# Mutations in a minibinder against a plasmid stabilization protein

The binder covers a mostly helical surface, edged by a short strand, on a plasmid stabilization protein from Verrucomicrobiota. This surface mixes alanines and larger hydrophobic side chains with glutamines and charged residues. The 78-residue starting design meets it mainly through its first and third helices.

Target sequence, possibly a single domain: MKLVFQREALEEYRDAAAHIAESSAQNSQLFIQRVEAAIAYVLQHPDSNIRGRHGTLRRKVHRQSHWLVYRRLPSDPETIEIIAIAHERRGEEYWEARFRPMEPPATPLK

Starting design: MLSIKEFIKARISFANKIYYYLSKNKIEEAEKEHKKFKKEFLKNFDPDMDYAEVILLFHELQEEIFKIAVKALKKAKQ

Predicted complex (target, then binder):
């Protein structure tokens, strides 16, 4: 499995960590560790998380107010694309502008 | 070969030392531990290992946040 971040998702992650570090360097490191753990879980269990809009999935970052929003790339399903590290107070739809949907292939239902 | 879980566990150990020193406002000690961590990472990193790209990304982001944390602490002392 490969991993890529959308540019906006990476910026969002950096900004969240930097904001937390302004008041607590230790809490910022815990945030990073918990995001990394969520990503590691997704890489090992890419289909086991909550399904969302536009073929995305999401996983709660443990003890944080954030969701990891991702998809398997349609062009390369062995690549996980991080779409957002979304604060739970934001609407789920704010990250929809971060990708341009491709024409959907016929997807078999399981 | 080390798993991604084993790499994360090793990183937590170094991070705990570094951020303990930062919590005590011991910036020089934190910087020394961070330098040791960077040396250990470079010695053990293999670009052909499993999850090499993920591990490199995690290391780069941690370095960035460490610099932000040190900068914030130095500013607060002024």
């Amino acid at each position: 499995m490969k991993l890529v971040f959308q540019r906006e998702a990476l910026e969002e992650y950096r900004d969240a960590a930097a904001h937390i570090a302004e008041s607590s360097a230790q809490n910022s490191q815990l945030f990073i560790q918990r995001v990394e753990a969520a990503i590691a879980y997704v890489l090992q269990h890419p289909d086991s998380n909550i399904r969302g809009r536009h073929g995305t999935l999401r996983r709660k970052v443990h003890r944080q107010s954030h969701w990891l929003v991702y998809r398997r790339l349609p062009s390369d399903p062995e690549t996980i694309e991080i779409i957002a590290i979304a604060h739970e107070r934001r609407g789920e739809e704010y990250w929809e502008a971060r990708f341009r949907p491709m024409e959907p292939p016929a997807t078999p239902l399981k | 070969m080390l798993s991604i879980k084993e790499f994360i566990k090793a990183r937590i150990s170094f991070a705990n030392k570094i951020y303990y020193y930062l919590s005590k406002n011991k910036i020089e000690e934190a910087e020394k531990e961070h330098k040791k961590f960077k040396k250990e990472f470079l010695k053990n990193f293999d670009p052909d290992m499993d999850y090499a790209e993920v591990i490199l990304l995690f290391h780069e982001l941690q370095e960035e946040i460490f610099k932000i944390a040190v900068k914030a602490l130095k500013k607060a002392k002024q």

All structures and effects on binding are plausible estimates from a structure prediction model, and none has been measured. Each variant is compared with its parent, the best design up to that point. Mutations are always in the binder.

## I to F at position 4

Changing I to F at position 4, in the first helix, is expected to leave affinity about the same. I4 rests against target A40, and the larger ring also reaches target I39 and L43. Gains elsewhere, including hydrogen bonds to target Q26 and Q29, may be offset by losses such as the salt bridge from binder E64 to target R14. The parent is kept.

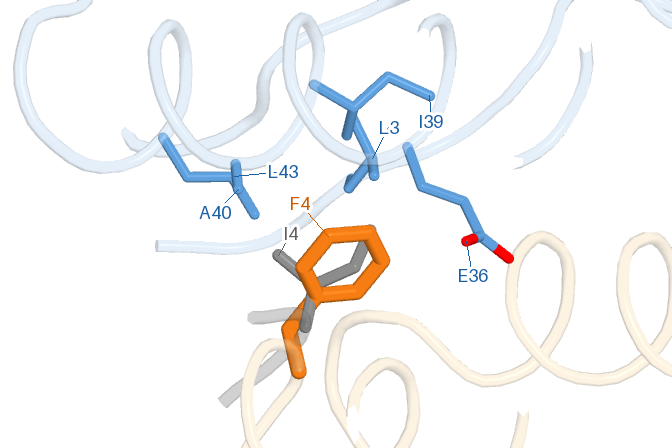
I to F at position 4 near target I39, A40 and L43, with the parent overlaid on the new pose, the old side chain gray, the new one orange and target residues blue. Each close-up shows one of several predicted models, with close polar atoms joined by dashes; the description keeps to bonds found in a majority of the models.

## E to D at position 53

No appreciable change in affinity is predicted for E to D at position 53, in the third helix. Neither acid makes a lasting contact with the target, and the shorter one preserves the charge. Binder I4 loses touch with target A40 at no evident cost. The mutation is not adopted.

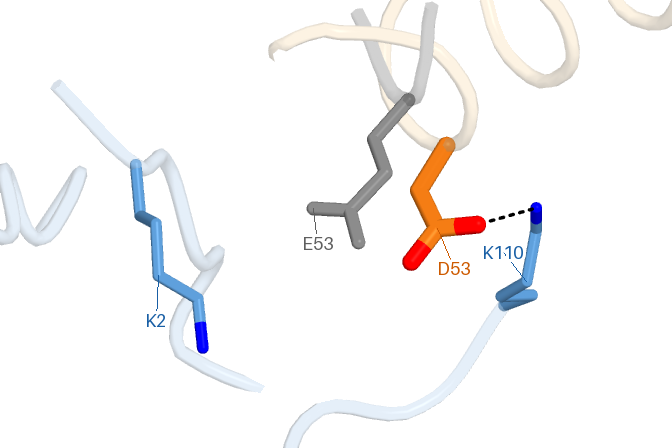
E to D at position 53, with target K2 and K110.

## A to R at position 72

A to R at position 72, late in the third helix, is expected to be neutral for affinity. The alanine has no consistent partner, whereas arginine lies against target A18 and E22 and forms a salt bridge with the latter. An exposed ion pair may gain little over contact with water. The parent stands.

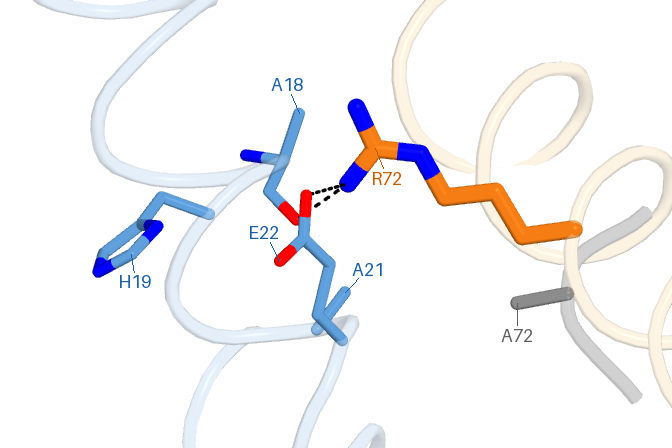
A to R at position 72, with target A18, A21 and E22.

## Y to M at position 51

Predicted affinity holds steady with Y to M at position 51, in a loop. Both side chains contact target L43, suggesting that this hydrophobic contact does not require a ring. The contact between binder I4 and target A40 again disappears, and the variant is set aside.

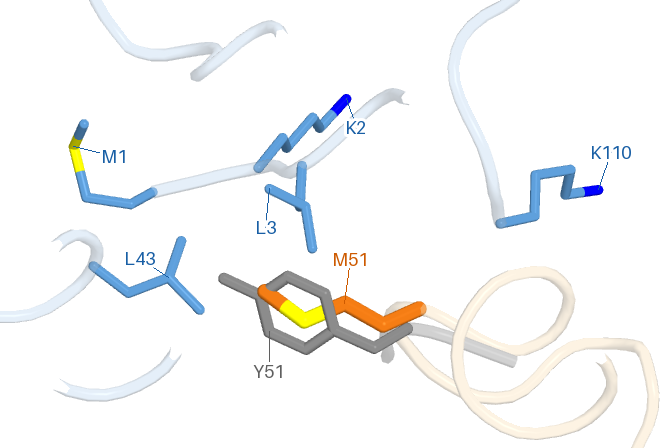
Y to M at position 51 near target L3 and L43, with the parent overlaid on the new pose.

## L to Y at position 61

L to Y at position 61 is expected to reduce affinity. In the parent, this third-helix leucine sits against target Y13, but the variant cannot be placed reliably on the target. A longer, rigid side chain with a polar tip may fit poorly here. Leucine stays.

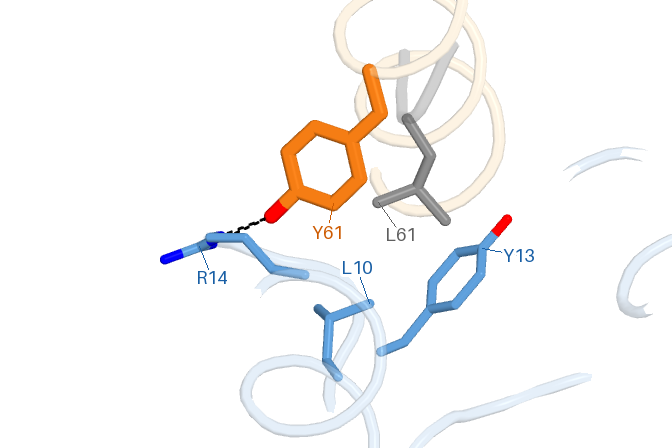
L to Y at position 61, with target L10, Y13 and R14.

## E to L at position 53

A reduction in affinity is expected from E to L at position 53. The glutamate has no regular target partner and the variant's binding mode is uncertain, so contacts offer no explanation. Since aspartate is tolerated, a charged or polar surface residue may be preferred. The mutation is dropped.

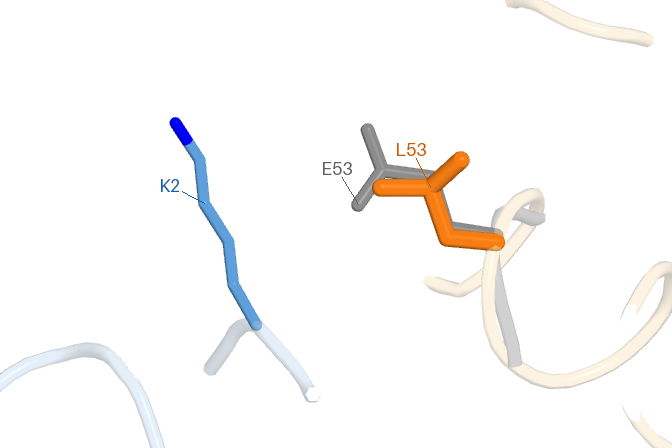
E to L at position 53 near target K2, with the variant overlaid on the parent's pose.

## R to V at position 11

R to V at position 11, in the first helix, is expected to reduce affinity sharply. R11 forms a salt bridge with target E36, which a short, uncharged valine cannot reproduce, and the variant yields no dependable complex. This ion pair may help locate the helix on the target. Arginine is retained.

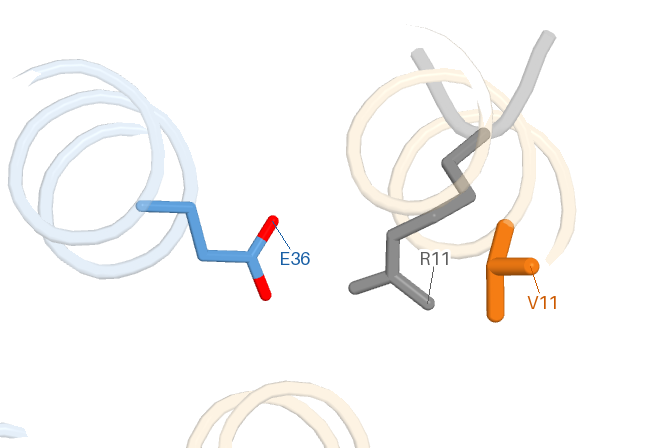
R to V at position 11 near target E36, with the variant overlaid on the parent's pose.

## F to Y at position 58

With F to Y at position 58, in the third helix, expected affinity is essentially unchanged. F58 contacts target E36 and I39. Tyrosine keeps E36, exchanges I39 for I32 and hydrogen bonds to target Q29. Other contacts rearrange, and the salt bridge from binder E64 to target R14 is lost, so gains and losses plausibly cancel. The parent is unchanged.

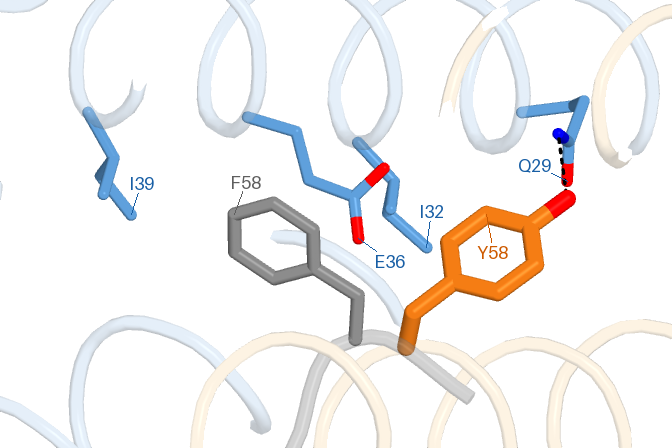
F to Y at position 58, with target Q29, I32, E36 and I39.

## A to S at position 15 and L to F at position 57

Together, A to S at position 15 and L to F at position 57 are expected to enhance affinity greatly. Residue 15, in the first helix, moves from target Q29 to Q33. In the third helix, L57 contacts target F5, whereas F57 lies against target L10, Y13 and R14, a patch that should suit a broad aromatic ring.

The binder also settles into a different position, bringing its I4 to target L3, K5 to target Q44 and I12 to target E36. This variant alone cannot apportion the gain between the mutations. Both are carried into the new parent.

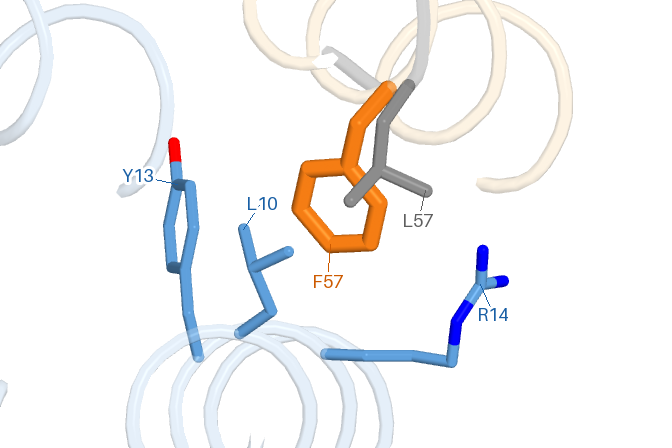
L to F at position 57 near target L10, Y13 and R14, with the parent overlaid on the new pose.

## E to P at position 53

E to P at position 53 is expected to lower affinity. The glutamate now grazes target L109, while proline has no persistent contact, and a backbone hydrogen bond between binder Q62 and target Q29 is lost. Proline may disturb the third helix and, like leucine, removes a surface charge. It is not kept.

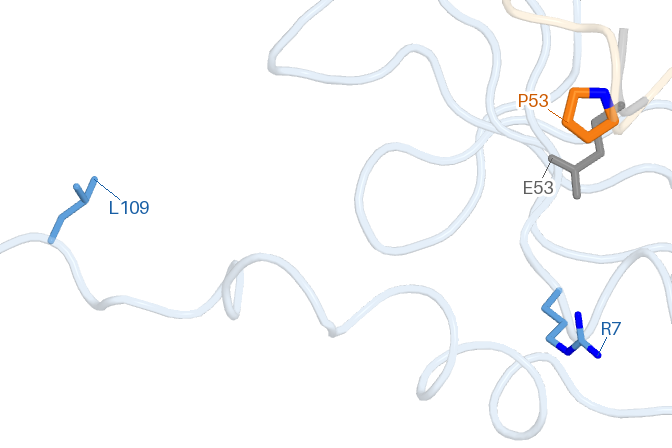
E to P at position 53, with target R7 and L109.

## F to N at position 66

A large drop in affinity is expected for F to N at position 66, in the third helix. Both residues only brush target Q29, so the effect is probably indirect, perhaps through weaker packing within the binder. Binder I68 gains target A21, but F58 loses target I39, L61 loses target A17, and Q62 loses its backbone hydrogen bond with target Q29. Phenylalanine remains.

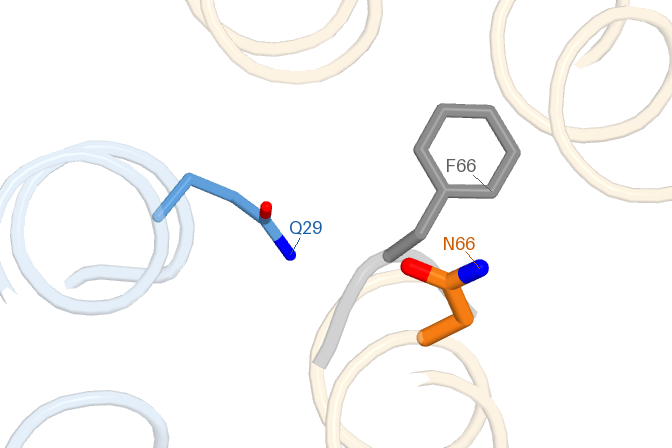
F to N at position 66, with target Q29.

## N to I at position 16 and Y to W at position 19

Combining N to I at position 16 with Y to W at position 19, both in the first helix, is expected to reduce affinity substantially. Isoleucine replaces a hydrogen bond to target Q33 with nonpolar contact, and tryptophan meets target Q26 and L30 just as tyrosine does. The lost polar interaction or the bulkier ring could be responsible, but the two are not separated. Neither mutation is retained.

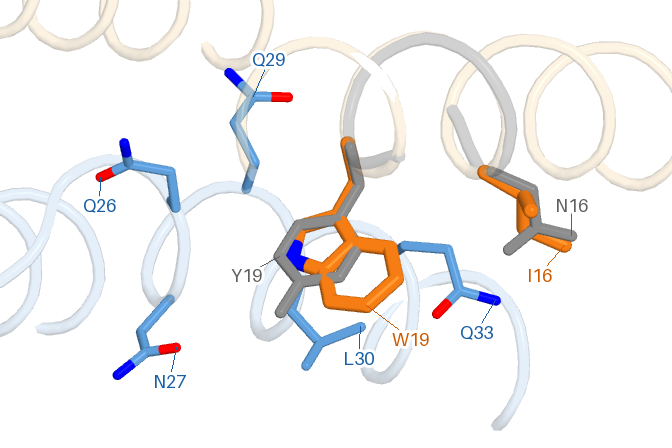
N to I at position 16 and Y to W at position 19, with target Q26, Q29, L30 and Q33.

## Q to N at position 62

Q to N at position 62, in the third helix, is expected to reduce affinity markedly. Q62 lies against target Q29 and engages it through both side-chain and backbone hydrogen bonding. Asparagine still hydrogen bonds to Q29 but loses the packing and the backbone interaction, while binder I12 leaves target A37. The amide apparently needs the reach of glutamine, which is kept.

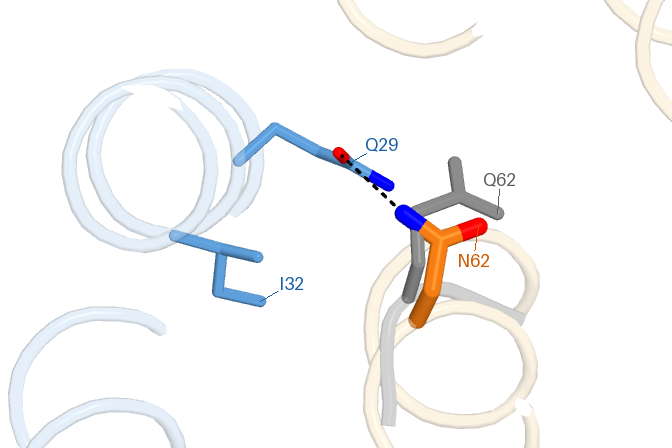
Q to N at position 62, with target Q29 and I32.

## F to K at position 57

Affinity is expected to fall with F to K at position 57. Lysine gives up the ring's contacts with target L10, Y13 and R14 and only skims target F5, and first-helix contacts rearrange. A flexible, positive side chain probably suits this largely hydrophobic patch poorly, especially beside an arginine. The variant is discarded.

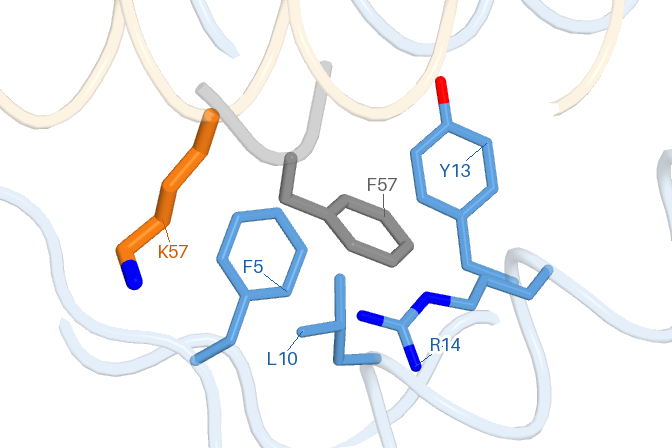
F to K at position 57, with target F5, L10, Y13 and R14.

## F to M at position 57

F to M at position 57 is also expected to reduce affinity. Methionine preserves contact with target L10 and Y13 but not R14. Hydrophobic character alone seems insufficient without the ring's broad, rigid surface. The parent keeps F57.

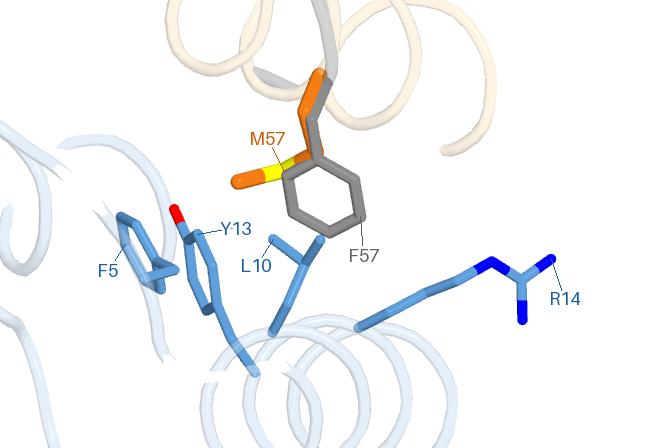
F to M at position 57, with target F5, L10, Y13 and R14.

## K to V at position 5

K to V at position 5, early in the first helix, is expected to enhance affinity. Lysine contacts target Q44, and valine adds target L43, where a compact nonpolar group plausibly fits better than a charged one. Nearby, binder I8 gains target A40, and I12 trades target E36 for Q33. This variant becomes the parent.

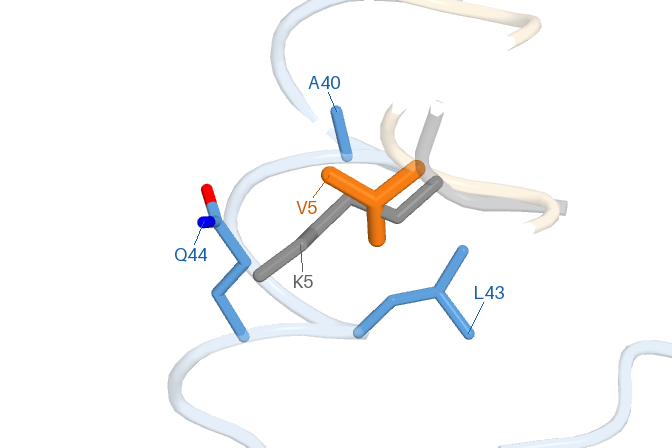
K to V at position 5, with target A40, L43 and Q44.

## I to V at position 8 and D to S at position 50

The pairing of I to V at position 8 and D to S at position 50 is expected to reduce affinity strongly. In the first helix, valine retains the isoleucine's contacts with target E36 and A40. In the loop, serine loses the aspartate's marginal contact with target K2. These small differences do not explain so large an effect, and neither mutation can be singled out. Both are dropped.

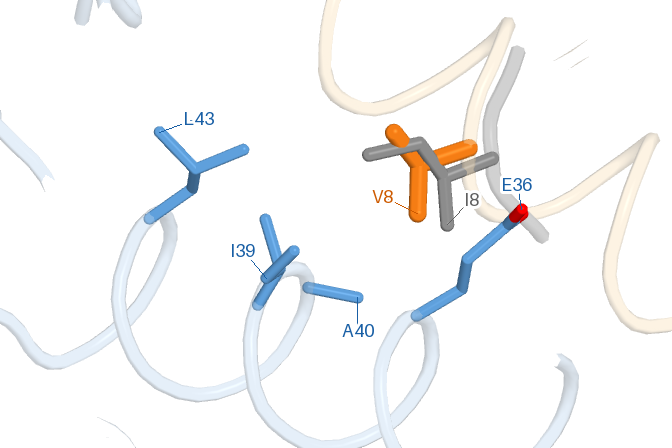
I to V at position 8, with target E36, I39, A40 and L43.

## F to L at position 57

Reverting F to L at position 57 is expected to reduce affinity. Leucine reaches target L10 but not Y13 or R14, and the backbone hydrogen bond between binder Q62 and target Q29 disappears. Because S15 is still present, this suggests that phenylalanine supplies at least part of the earlier double mutation's gain. F57 is retained.

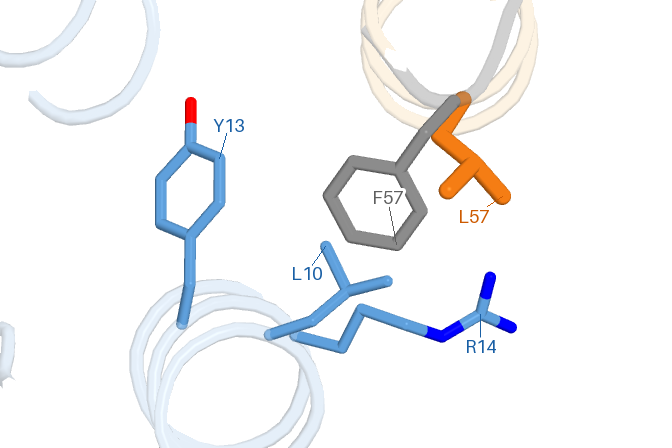
F to L at position 57, with target L10, Y13 and R14.

## S to I at position 15

An enhancement of affinity is expected from S to I at position 15. Serine contacts target Q33, whereas isoleucine spans Q29 and Q33, probably covering the nonpolar stems of these glutamines. Binder I12, I18 and L22 gain target E36, Q29 and A25, respectively. The losses, which include the hydrogen bond from binder N16 to target Q33, appear to be outweighed. The mutation is carried forward.

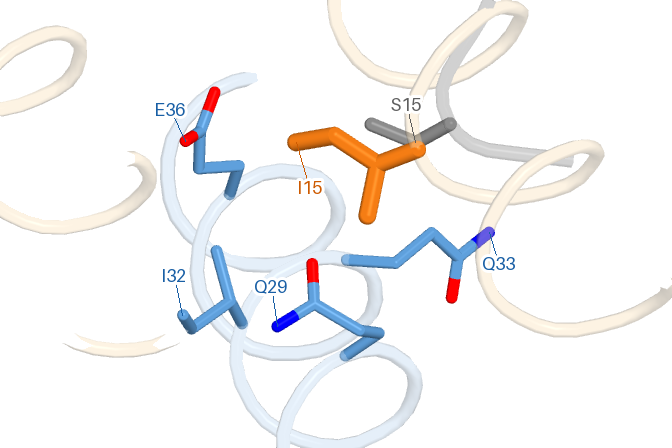
S to I at position 15, with target Q29, I32, Q33 and E36.

## The final design

The best design overall carries K to V at position 5, A to I at position 15 (by way of serine) and L to F at position 57. It is expected to have much higher affinity than the starting design, and its interface is predicted with confidence.

Final sequence: MLSIVEFIKARISFINKIYYYLSKNKIEEAEKEHKKFKKEFLKNFDPDMDYAEVILFFHELQEEIFKIAVKALKKAKQ

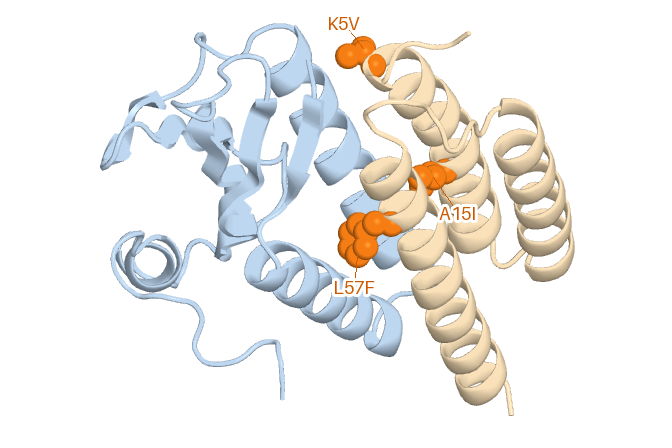
The final complex, with the target pale blue, the binder pale orange and side chains that differ from the start as orange spheres.

## What the predictions favor on this target

Along the binder's first helix, the predictions favor branched hydrophobic residues: valine at position 5 against target L43 and Q44, and isoleucine at position 15 across target Q29 and Q33. Binder I4, I8, I12 and Y19 extend this contact surface, and arginine is favored at position 11 to pair with target E36.

On the third helix, position 57 prefers phenylalanine to leucine, methionine or lysine against target L10 and Y13. Position 61 favors leucine over tyrosine beside target Y13, and position 62 favors the full length of glutamine at target Q29. Binder F58 covers target L3, F5, E36 and I39, while I65 meets target A17, A18 and I32.

The predictions argue against removing the charge at position 11, shortening Q62, replacing F66 with a small polar residue, or placing leucine or proline at position 53. The paired mutations at positions 16 and 19 and at positions 8 and 50 are also best avoided. Added contacts alone, such as a peripheral salt bridge to target E22, bring no expected gain in affinity.